The target is a DUF35 domain-containing protein from the Asgard group, and the sequence used here may be just one domain of it. The binding site combines strand residues (V7, C8, D12 and D33 through F37) with loop residues (R2, P9, V10, T30 through M32, and E69), so it mixes hydrophobic side chains with acidic ones.

Target sequence: MRIKGSVCPVCDHSVVPPRVICPKCGVGKTEMDQVTFSNTGTIESFTTSRMPPEGFADTLLLALVRLREGPVVLCSGQGSFSDQIDIGSDVMIEKNKEGLLTFRPS

The binder is a nanobody of 114 residues, numbered sequentially along the chain rather than by an antibody scheme.

Starting nanobody: QVQLVESGGGLVQAGGSLRLSCAASGSISNFNSMGWYRQAPGKQRELVAAIYRSGLIVYADSVKGRFTLSRDNAKNTVYLQMNSLKPEDTAVYYCNVNLDERYWGQGTQVTVSS

The two are predicted to dock like this:
């Protein structure tokens, strides 16, 4: 799976999801390149959250993952992964049925 | 103003190789980005490969593992090595650079016969 995004040819800023106008440079500059990124990256930060009573036994991880090519994306992961990851850990990214990004330990 | 001249296109059998060159009228180390786009008849222009100031290199999924982008600052030239060519790689290939705006070459035809 490849992750669609954009790279600014002026300032190298990378974004997910794709954009036409670089959010750092603004309007009036050249349009961004439409690219795909690898589905691998490293954890920059993460936190745990407890689900509502229905899922109160389940813990959800939320992580900011830096893709190999530079952009940072928000991903969720199974709470059970908390024993397998730390900041700097390599992860693989997938999409769930809702189209949201999830991660797993590499 | 930046002038770009592509060369190295041509006719090649499937499985063959070509090396495209793009010579620039200025130091390529000053460009914010450099790369190659291609356009097949009846299709939109698509990015093939690009290198950015940070050193990031991106490739279209269809060419990964087969094409390699490189540059030679001393010759003010960027190269696209195209290996294991397929008929679907047939297109006009355009060199593109960005300094203060995008600059494009005239294009060079690549035709891959089956």
């Amino acid at each position: 799976m490849r992750i669609k995004g954009s790279v600014c040819p002026v300032c190298d800023h990378s974004v997910v999801p794709p954009r036409v106008i670089c959010p750092k440079c603004g309007v009036g500059k050249t349009e961004m390149d439409q690219v795909t990124f690898s589905n691998t990256g490293t954890i920059e930060s993460f936190t745990t959250s407890r689900m509502p009573p229905e899922g109160f036994a389940d813990t959800l991880l939320l992580a900011l993952v830096r893709l190999r090519e530079g952009p940072v994306v928000l991903c969720s992961g199974q709470g059970s992964f908390s024993d397998q990851i730390d900041i700097g850990s390599d992860v693989m990214i997938e999409k769930n049925k809702e189209g949201l990004l999830t991660f797993r330990p590499s | 103003q930046v002038q770009l001249v592509e060369s190295g296109g041509g006719l090649v059998q499937a499985g063959g190789s070509l090396r495209l060159s793009c010579a620039a009228s200025g130091s390529i180390s000053n460009f914010n980005s450099m790369g190659w786009y291609r356009q097949a008849p009846g299709k939109q222009r698509e990015l093939v490969a690009a290198i950015y100031r940070s050193g990031l290199i991106v490739y279209a999924d269809s060419v990964k593992g087969r094409f390699t982008l490189s540059r030679d600052n001393a010759k003010n030239t960027v190269y696209l090595q195209m290996n294991s060519l397929k008929p679907e790689d047939t297109a006009v290939y355009y060199c593109n650079v960005n300094l203060d705006e995008r600059y494009w070459g005239q294009g060079t035809q690549v035709t891959v016969s089956s």

All structures and changes in binding described here come from computation, and none has been measured. Each step edits the best design so far, called the parent.

## Step 1: N32R/S33D

What happens when two neighbours in CDR1 become charged, in N32R/S33D?

The pair is expected to hurt badly. In the parent, N32 rests against the target's V10, while S33 lies on P9 and hydrogen-bonds to its backbone. The variant has no reliably predicted binding mode. Charges may be costly beside these nonpolar side chains, but this step cannot separate the two edits, and neither is kept.

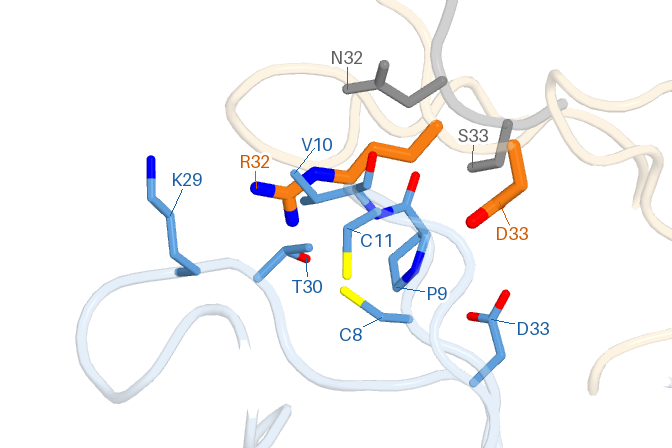
N32R/S33D near the target's P9, V10 and D33, with old side chains in gray, new ones in orange and target residues in blue. The close-ups each come from a single predicted structure, whose polar contacts are dashed; the text counts only contacts that most of the models share.

## Step 2: N32F

How does an aromatic ring fare in CDR1, with N32F?

It is expected to hurt. The binder's F32 reaches the target's P9 as well as V10, which the asparagine already touched, but neighbouring S33 loses its hydrogen bond to the P9 backbone. The ring may shift the loop enough to cancel the value of its extra contact. N32 stays.

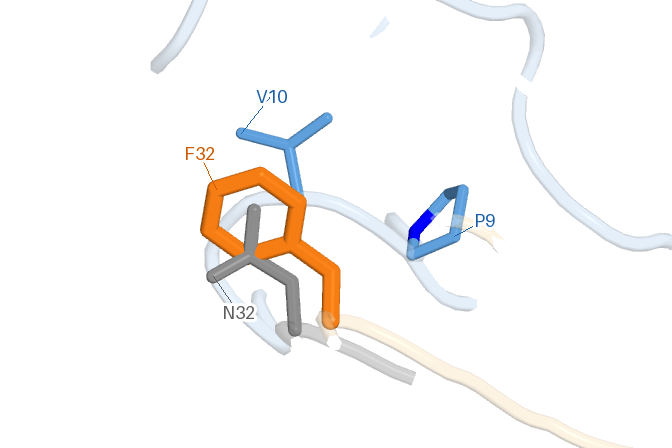
N32F beside the target's P9 and V10.

## Step 3: Y52E

What does Y52E, an acid in place of a CDR2 tyrosine, do?

This edit is expected to hurt severely. The parent's Y52 lies against the target's V7, P9 and D33 and hydrogen-bonds to D33. With glutamate, the model cannot place the binder with confidence. The likely reason is that the ring's packing disappears while a negative charge arrives beside an aspartate. The parent is unchanged.

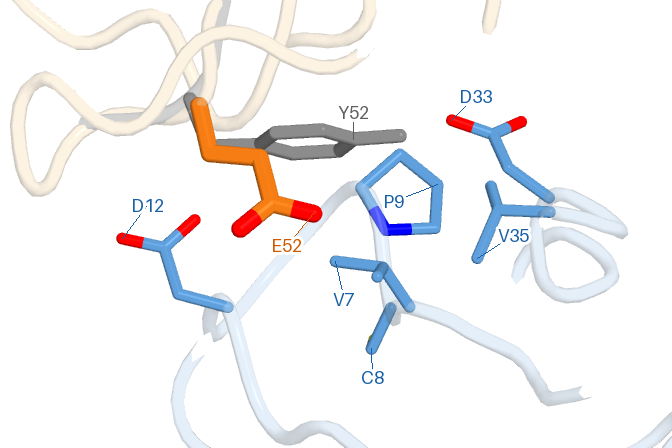
Y52E with the target's V7, P9 and D33.

## Step 4: L56S

Further along CDR2, what follows from L56S?

Expect it to hurt a great deal. The binder's L56 sits against the target's V7 and E69, and the serine variant gives no dependable complex. Serine is short and polar, so it probably cannot cover the surface that leucine does. The edit is dropped.

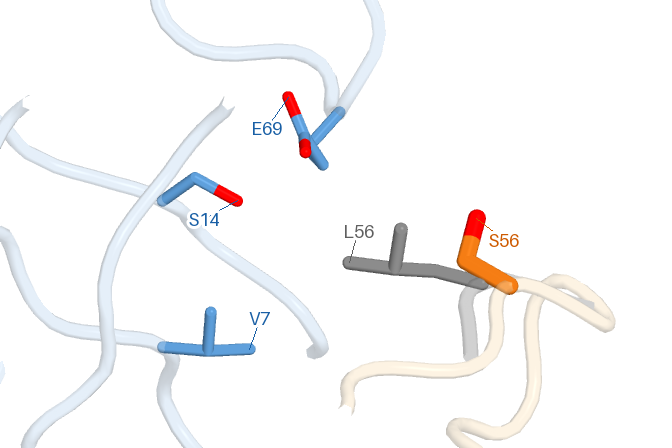
L56S near the target's V7, S14 and E69.

## Step 5: S54G/R102H

How does the binder respond to S54G/R102H, in CDR2 and CDR3?

Together they are expected to hurt greatly. The parent's S54 touches the target's D12 and hydrogen-bonds to it through its own backbone. R102 contacts P9 and T30, hydrogen-bonds to the E31 backbone and forms a salt bridge with D33.

The variant's placement is uncertain. Histidine is shorter than arginine and mostly uncharged, and glycine may loosen CDR2. Either could be responsible, and both are discarded.

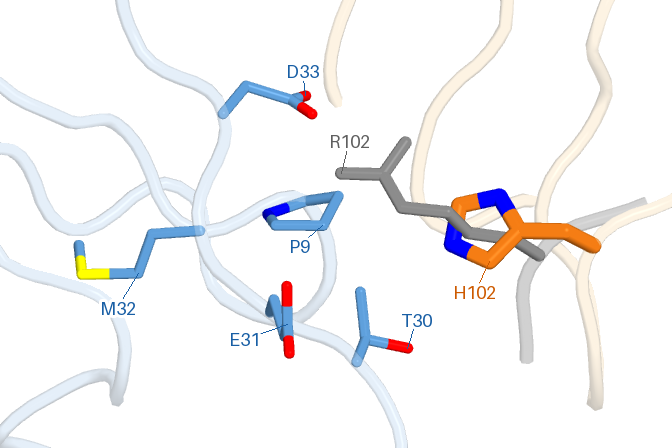
R102H beside the target's P9, T30, E31 and D33.

## Step 6: R102D

What comes of reversing a charge in CDR3 with R102D?

The reversal is expected to hurt badly. No trustworthy complex emerges once the binder loses the arginine that pairs with the target's D33 and bonds to the E31 backbone. Aspartate cannot donate those hydrogen bonds and would probably repel D33. R102 is retained.

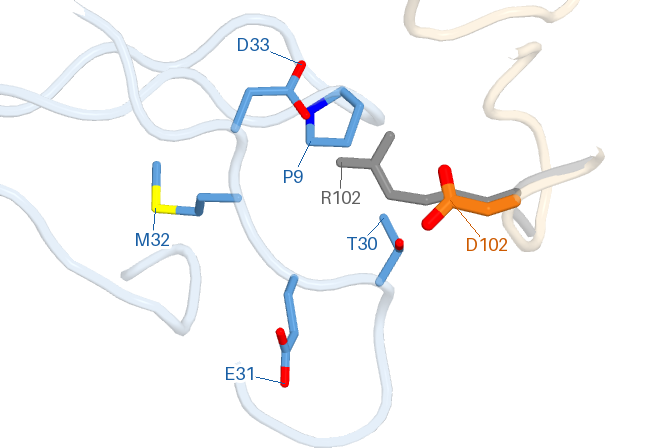
R102D with the target's T30, E31 and D33.

## Step 7: S33D

What does S33D do in CDR1 without an accompanying edit?

Even alone, it is expected to hurt severely. The parent's serine sits on the target's P9, whereas the aspartate variant has no convincing position on the target. A carboxylate is probably unwelcome against the proline ring, with the target's D33 also nearby. This edit could account for step 1 by itself, leaving the effect of N32R unknown. The parent stands.

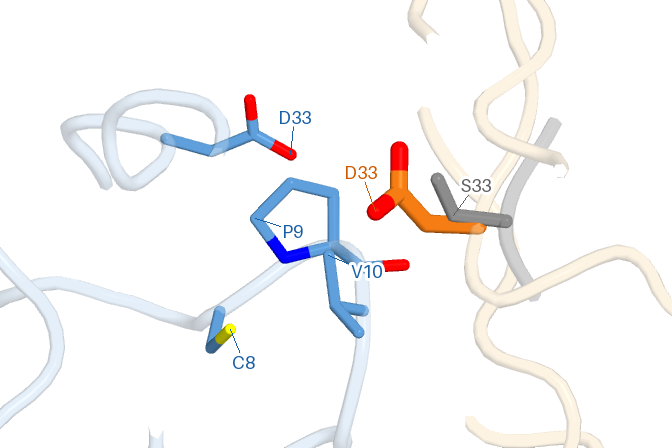
S33D near the target's P9, V10 and D33.

## Step 8: Y52L/S54N

How does CDR2 take the double edit Y52L/S54N?

The combination is expected to hurt heavily. Leucine remains hydrophobic but lacks both the flat ring that meets the target's V7 and P9 and the hydroxyl that bonds to D33. Asparagine adds bulk where S54 meets the target's D12. With no reliable complex to inspect, the loss cannot be assigned to either edit, and neither goes forward.

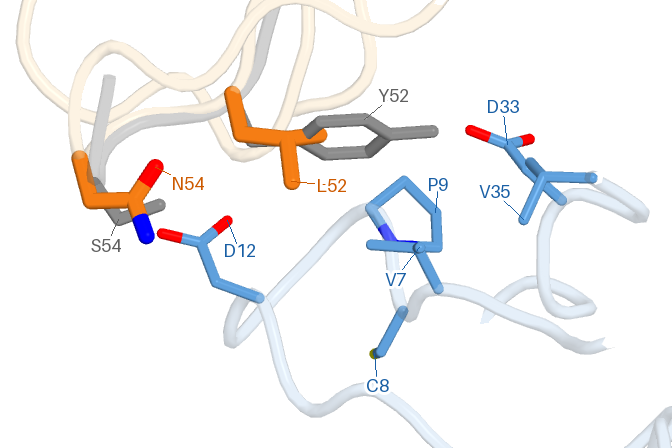
Y52L/S54N with the target's V7, P9, D12 and D33.

## Step 9: L56A

What is the effect of a small nonpolar residue in CDR2, with L56A?

It is expected to hurt by a wide margin. Alanine offers only a methyl group where leucine reaches the target's V7 and E69, and the binding mode becomes uncertain. Since serine and alanine fare alike, lost size is a likelier explanation than added polarity. L56 remains.

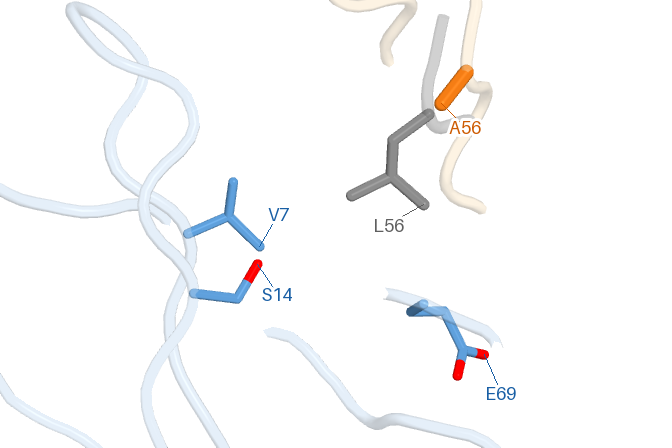
L56A near the target's V7, S14 and E69.

## Step 10: N32Y/Y52L

What if CDR1 gains a tyrosine and CDR2 gives one up, in N32Y/Y52L?

This exchange is expected to hurt a great deal. It puts a ring where N32 meets the target's V10 and removes the one that meets V7, P9 and D33. No confident complex results. Both edits resemble earlier setbacks, so either or both may contribute, and the parent carries on.

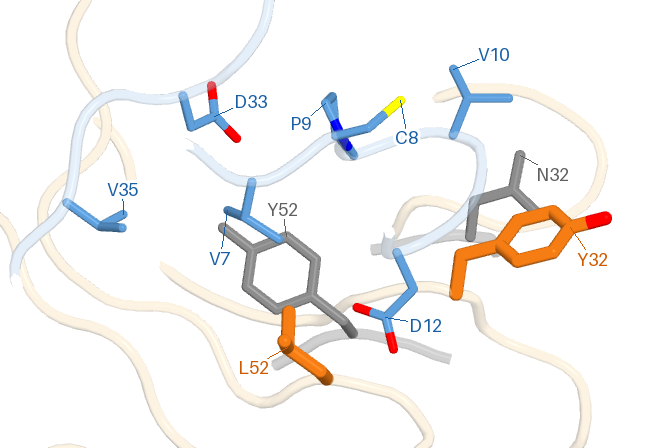
N32Y/Y52L beside the target's V7, P9, V10 and D33.

## Step 11: L56P/R102K

How does L56P/R102K, spanning CDR2 and CDR3, turn out?

These edits are expected to hurt greatly. Proline constrains the backbone and shortens the side chain facing the target's V7 and E69. Lysine keeps a positive charge but may not reach both D33 and the E31 backbone as arginine's broad tip does. The variant cannot be reliably placed and is set aside, leaving open whether lysine alone would be tolerated.

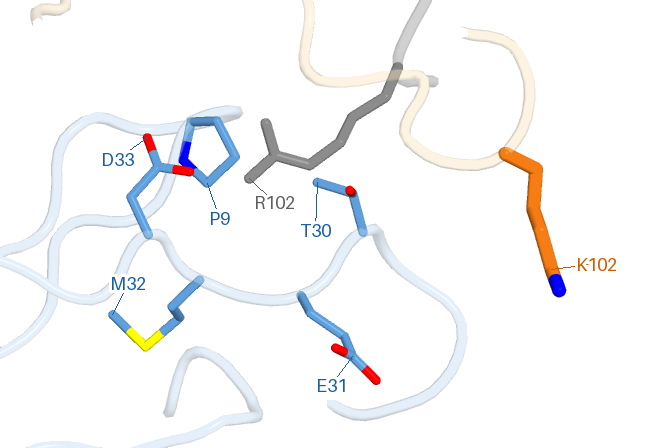
R102K with the target's T30, E31 and D33.

## Step 12: Y52F/S54V

What happens when CDR2 sheds two hydroxyl groups in Y52F/S54V?

The pair is expected to hurt badly. Phenylalanine preserves the ring but cannot hydrogen-bond to the target's D33, and valine puts a branched, nonpolar group beside D12. The model finds no dependable complex. Both acids may favor polar partners, though the two edits are not tested separately. Neither is adopted.

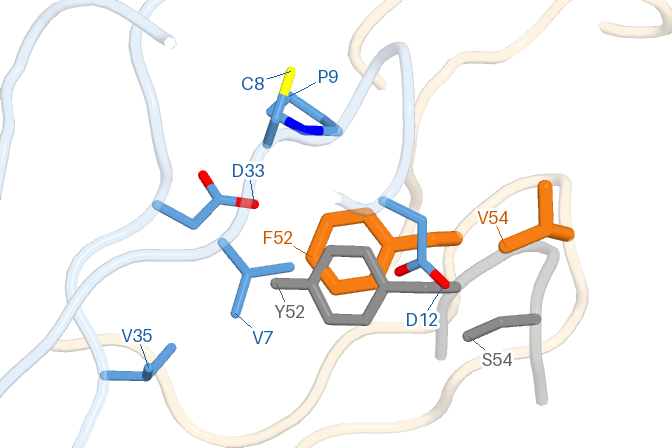
Y52F/S54V near the target's V7, P9, D12 and D33.

## Step 13: S33M

How does a longer side chain in CDR1 fare, with S33M?

It is expected to help. The binder's M33 lies on the target's P9, as serine did, but gives up the hydrogen bond to its backbone. Elsewhere, the framework's D61 loses a hydrogen bond to the target's T36.

These contacts alone do not explain the gain. Plausibly, a flexible, nonpolar side chain covers the proline better, which also fits the poor showing of aspartate here. The S33M design becomes the parent.

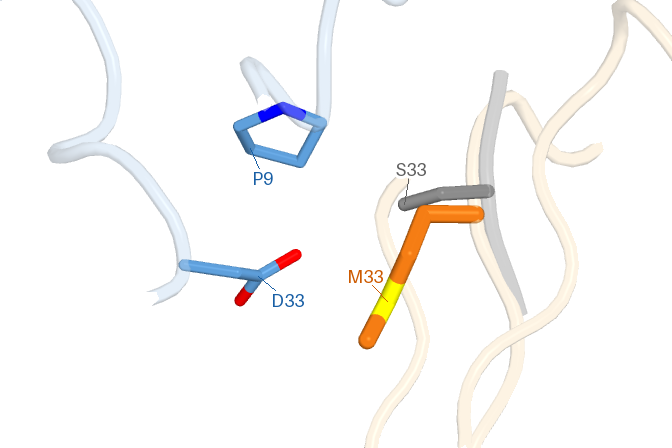
S33M beside the target's P9 and D33.

## Step 14: R102Y

On this parent, what does R102Y do in CDR3?

The edit is expected to hurt severely. Tyrosine is large and can donate a hydrogen bond, but it cannot replace arginine's salt bridge to the target's D33. The variant has no credible binding mode, suggesting that bulk is no substitute for arginine's charge and shape. The parent keeps R102.

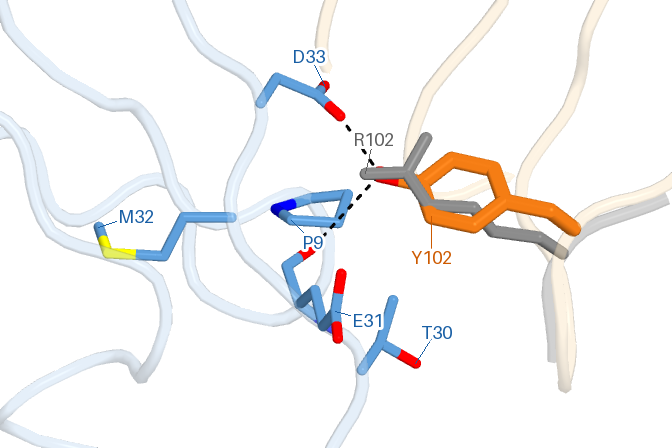
R102Y with the target's P9, T30, E31 and D33.

## Step 15: V58I/N98V

What results from V58I/N98V, with one edit in CDR2 and one in CDR3?

Together they are expected to help. The parent's V58 only grazes the target's V35, whereas I58 settles against V35, F37 and E69. V98 keeps the contact with the target's P9 but loses the hydrogen bond that N98 makes to T30 in the parent.

Other contacts shift too. The binder's D100 now bonds to T30 through its backbone, and N32 bonds to the V10 backbone. Meanwhile, S54 stops packing against D12, L56 against V7, and R102 against P9. Better hydrophobic fit may explain the gain, but neither edit can be credited alone. Both enter the parent, joining S33M.

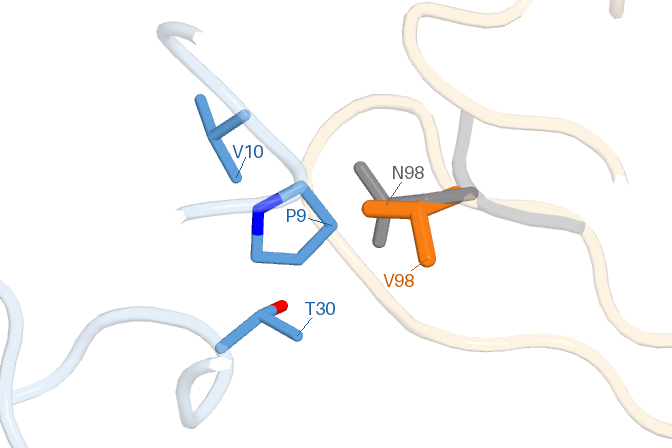
N98V near the target's P9, V10 and T30.

## Step 16: V98D

What does an acid do at that CDR3 position, with V98D?

Expect it to hurt greatly. The binder's D98 still touches the target's P9, but the hydrogen bonds from N32 to V10 and from D100 to T30 both disappear. Neutral asparagine and valine are each accommodated here, so the likely problem is a charge pressed against the proline. V98 stays.

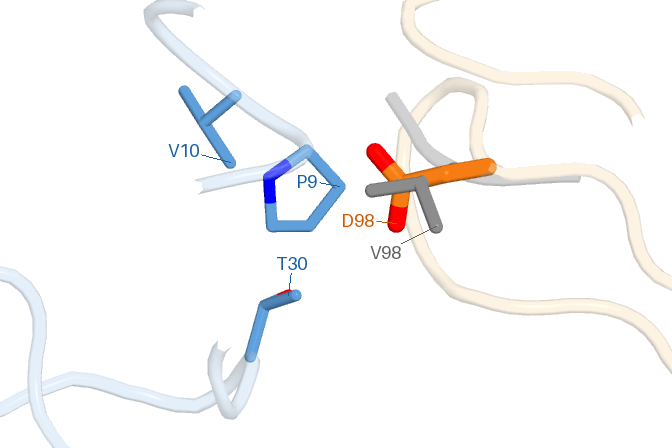
V98D beside the target's P9, V10 and T30.

## Step 17: L56M/R102D

How does the parent respond to L56M/R102D, in CDR2 and CDR3?

This combination is expected to hurt badly. Methionine replaces the leucine lying against the target's E69, while aspartate replaces the arginine that engages T30, E31 and D33. The complex can no longer be predicted with confidence. R102D alone is similarly damaging in step 6, so little can be concluded about methionine. Neither edit is kept.

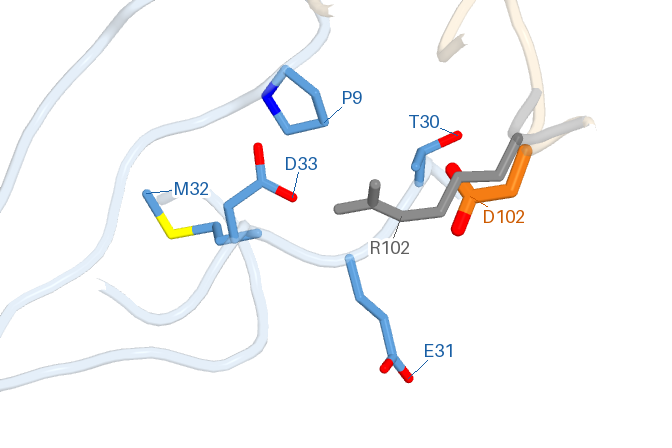
R102D near the target's T30, E31 and D33.

## What the predictions favor

The best design is the one from step 15, carrying S33M/V58I/N98V. It is predicted to bind far better than the starting nanobody, and its interface is modelled with confidence.

Final nanobody: QVQLVESGGGLVQAGGSLRLSCAASGSISNFNMMGWYRQAPGKQRELVAAIYRSGLIIYADSVKGRFTLSRDNAKNTVYLQMNSLKPEDTAVYYCNVVLDERYWGQGTQVTVSS

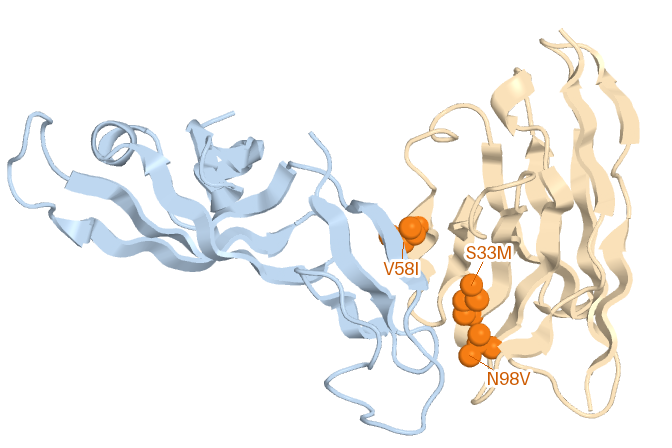
The whole final complex, with the target in pale blue, the binder in pale orange and side chains that differ from the start as orange spheres.

The predictions favor nonpolar cover for the target's P9, supplied by the binder's M33, V98 and the ring of Y52, which also meets V7. Nearby, I58 reaches V35, F37 and E69, and L56 adds a sizeable hydrophobic side chain against E69.

The target's D33 anchors the polar contacts, taking hydrogen bonds from the binder's Y37 and Y52 and a salt bridge from R102. Every variant that replaces Y52 or R102 is expected to hurt greatly, though several also carry a second edit. Small polar residues serve at 32 and 54, bonding to the target's V10 backbone and D12. The binder's D61 pairs with the target's R2, although neither D61 nor Y37 is varied.

The predictions argue against acids at binder positions 33, 52, 98 and 102, against shrinking L56, and against an aromatic ring at 32.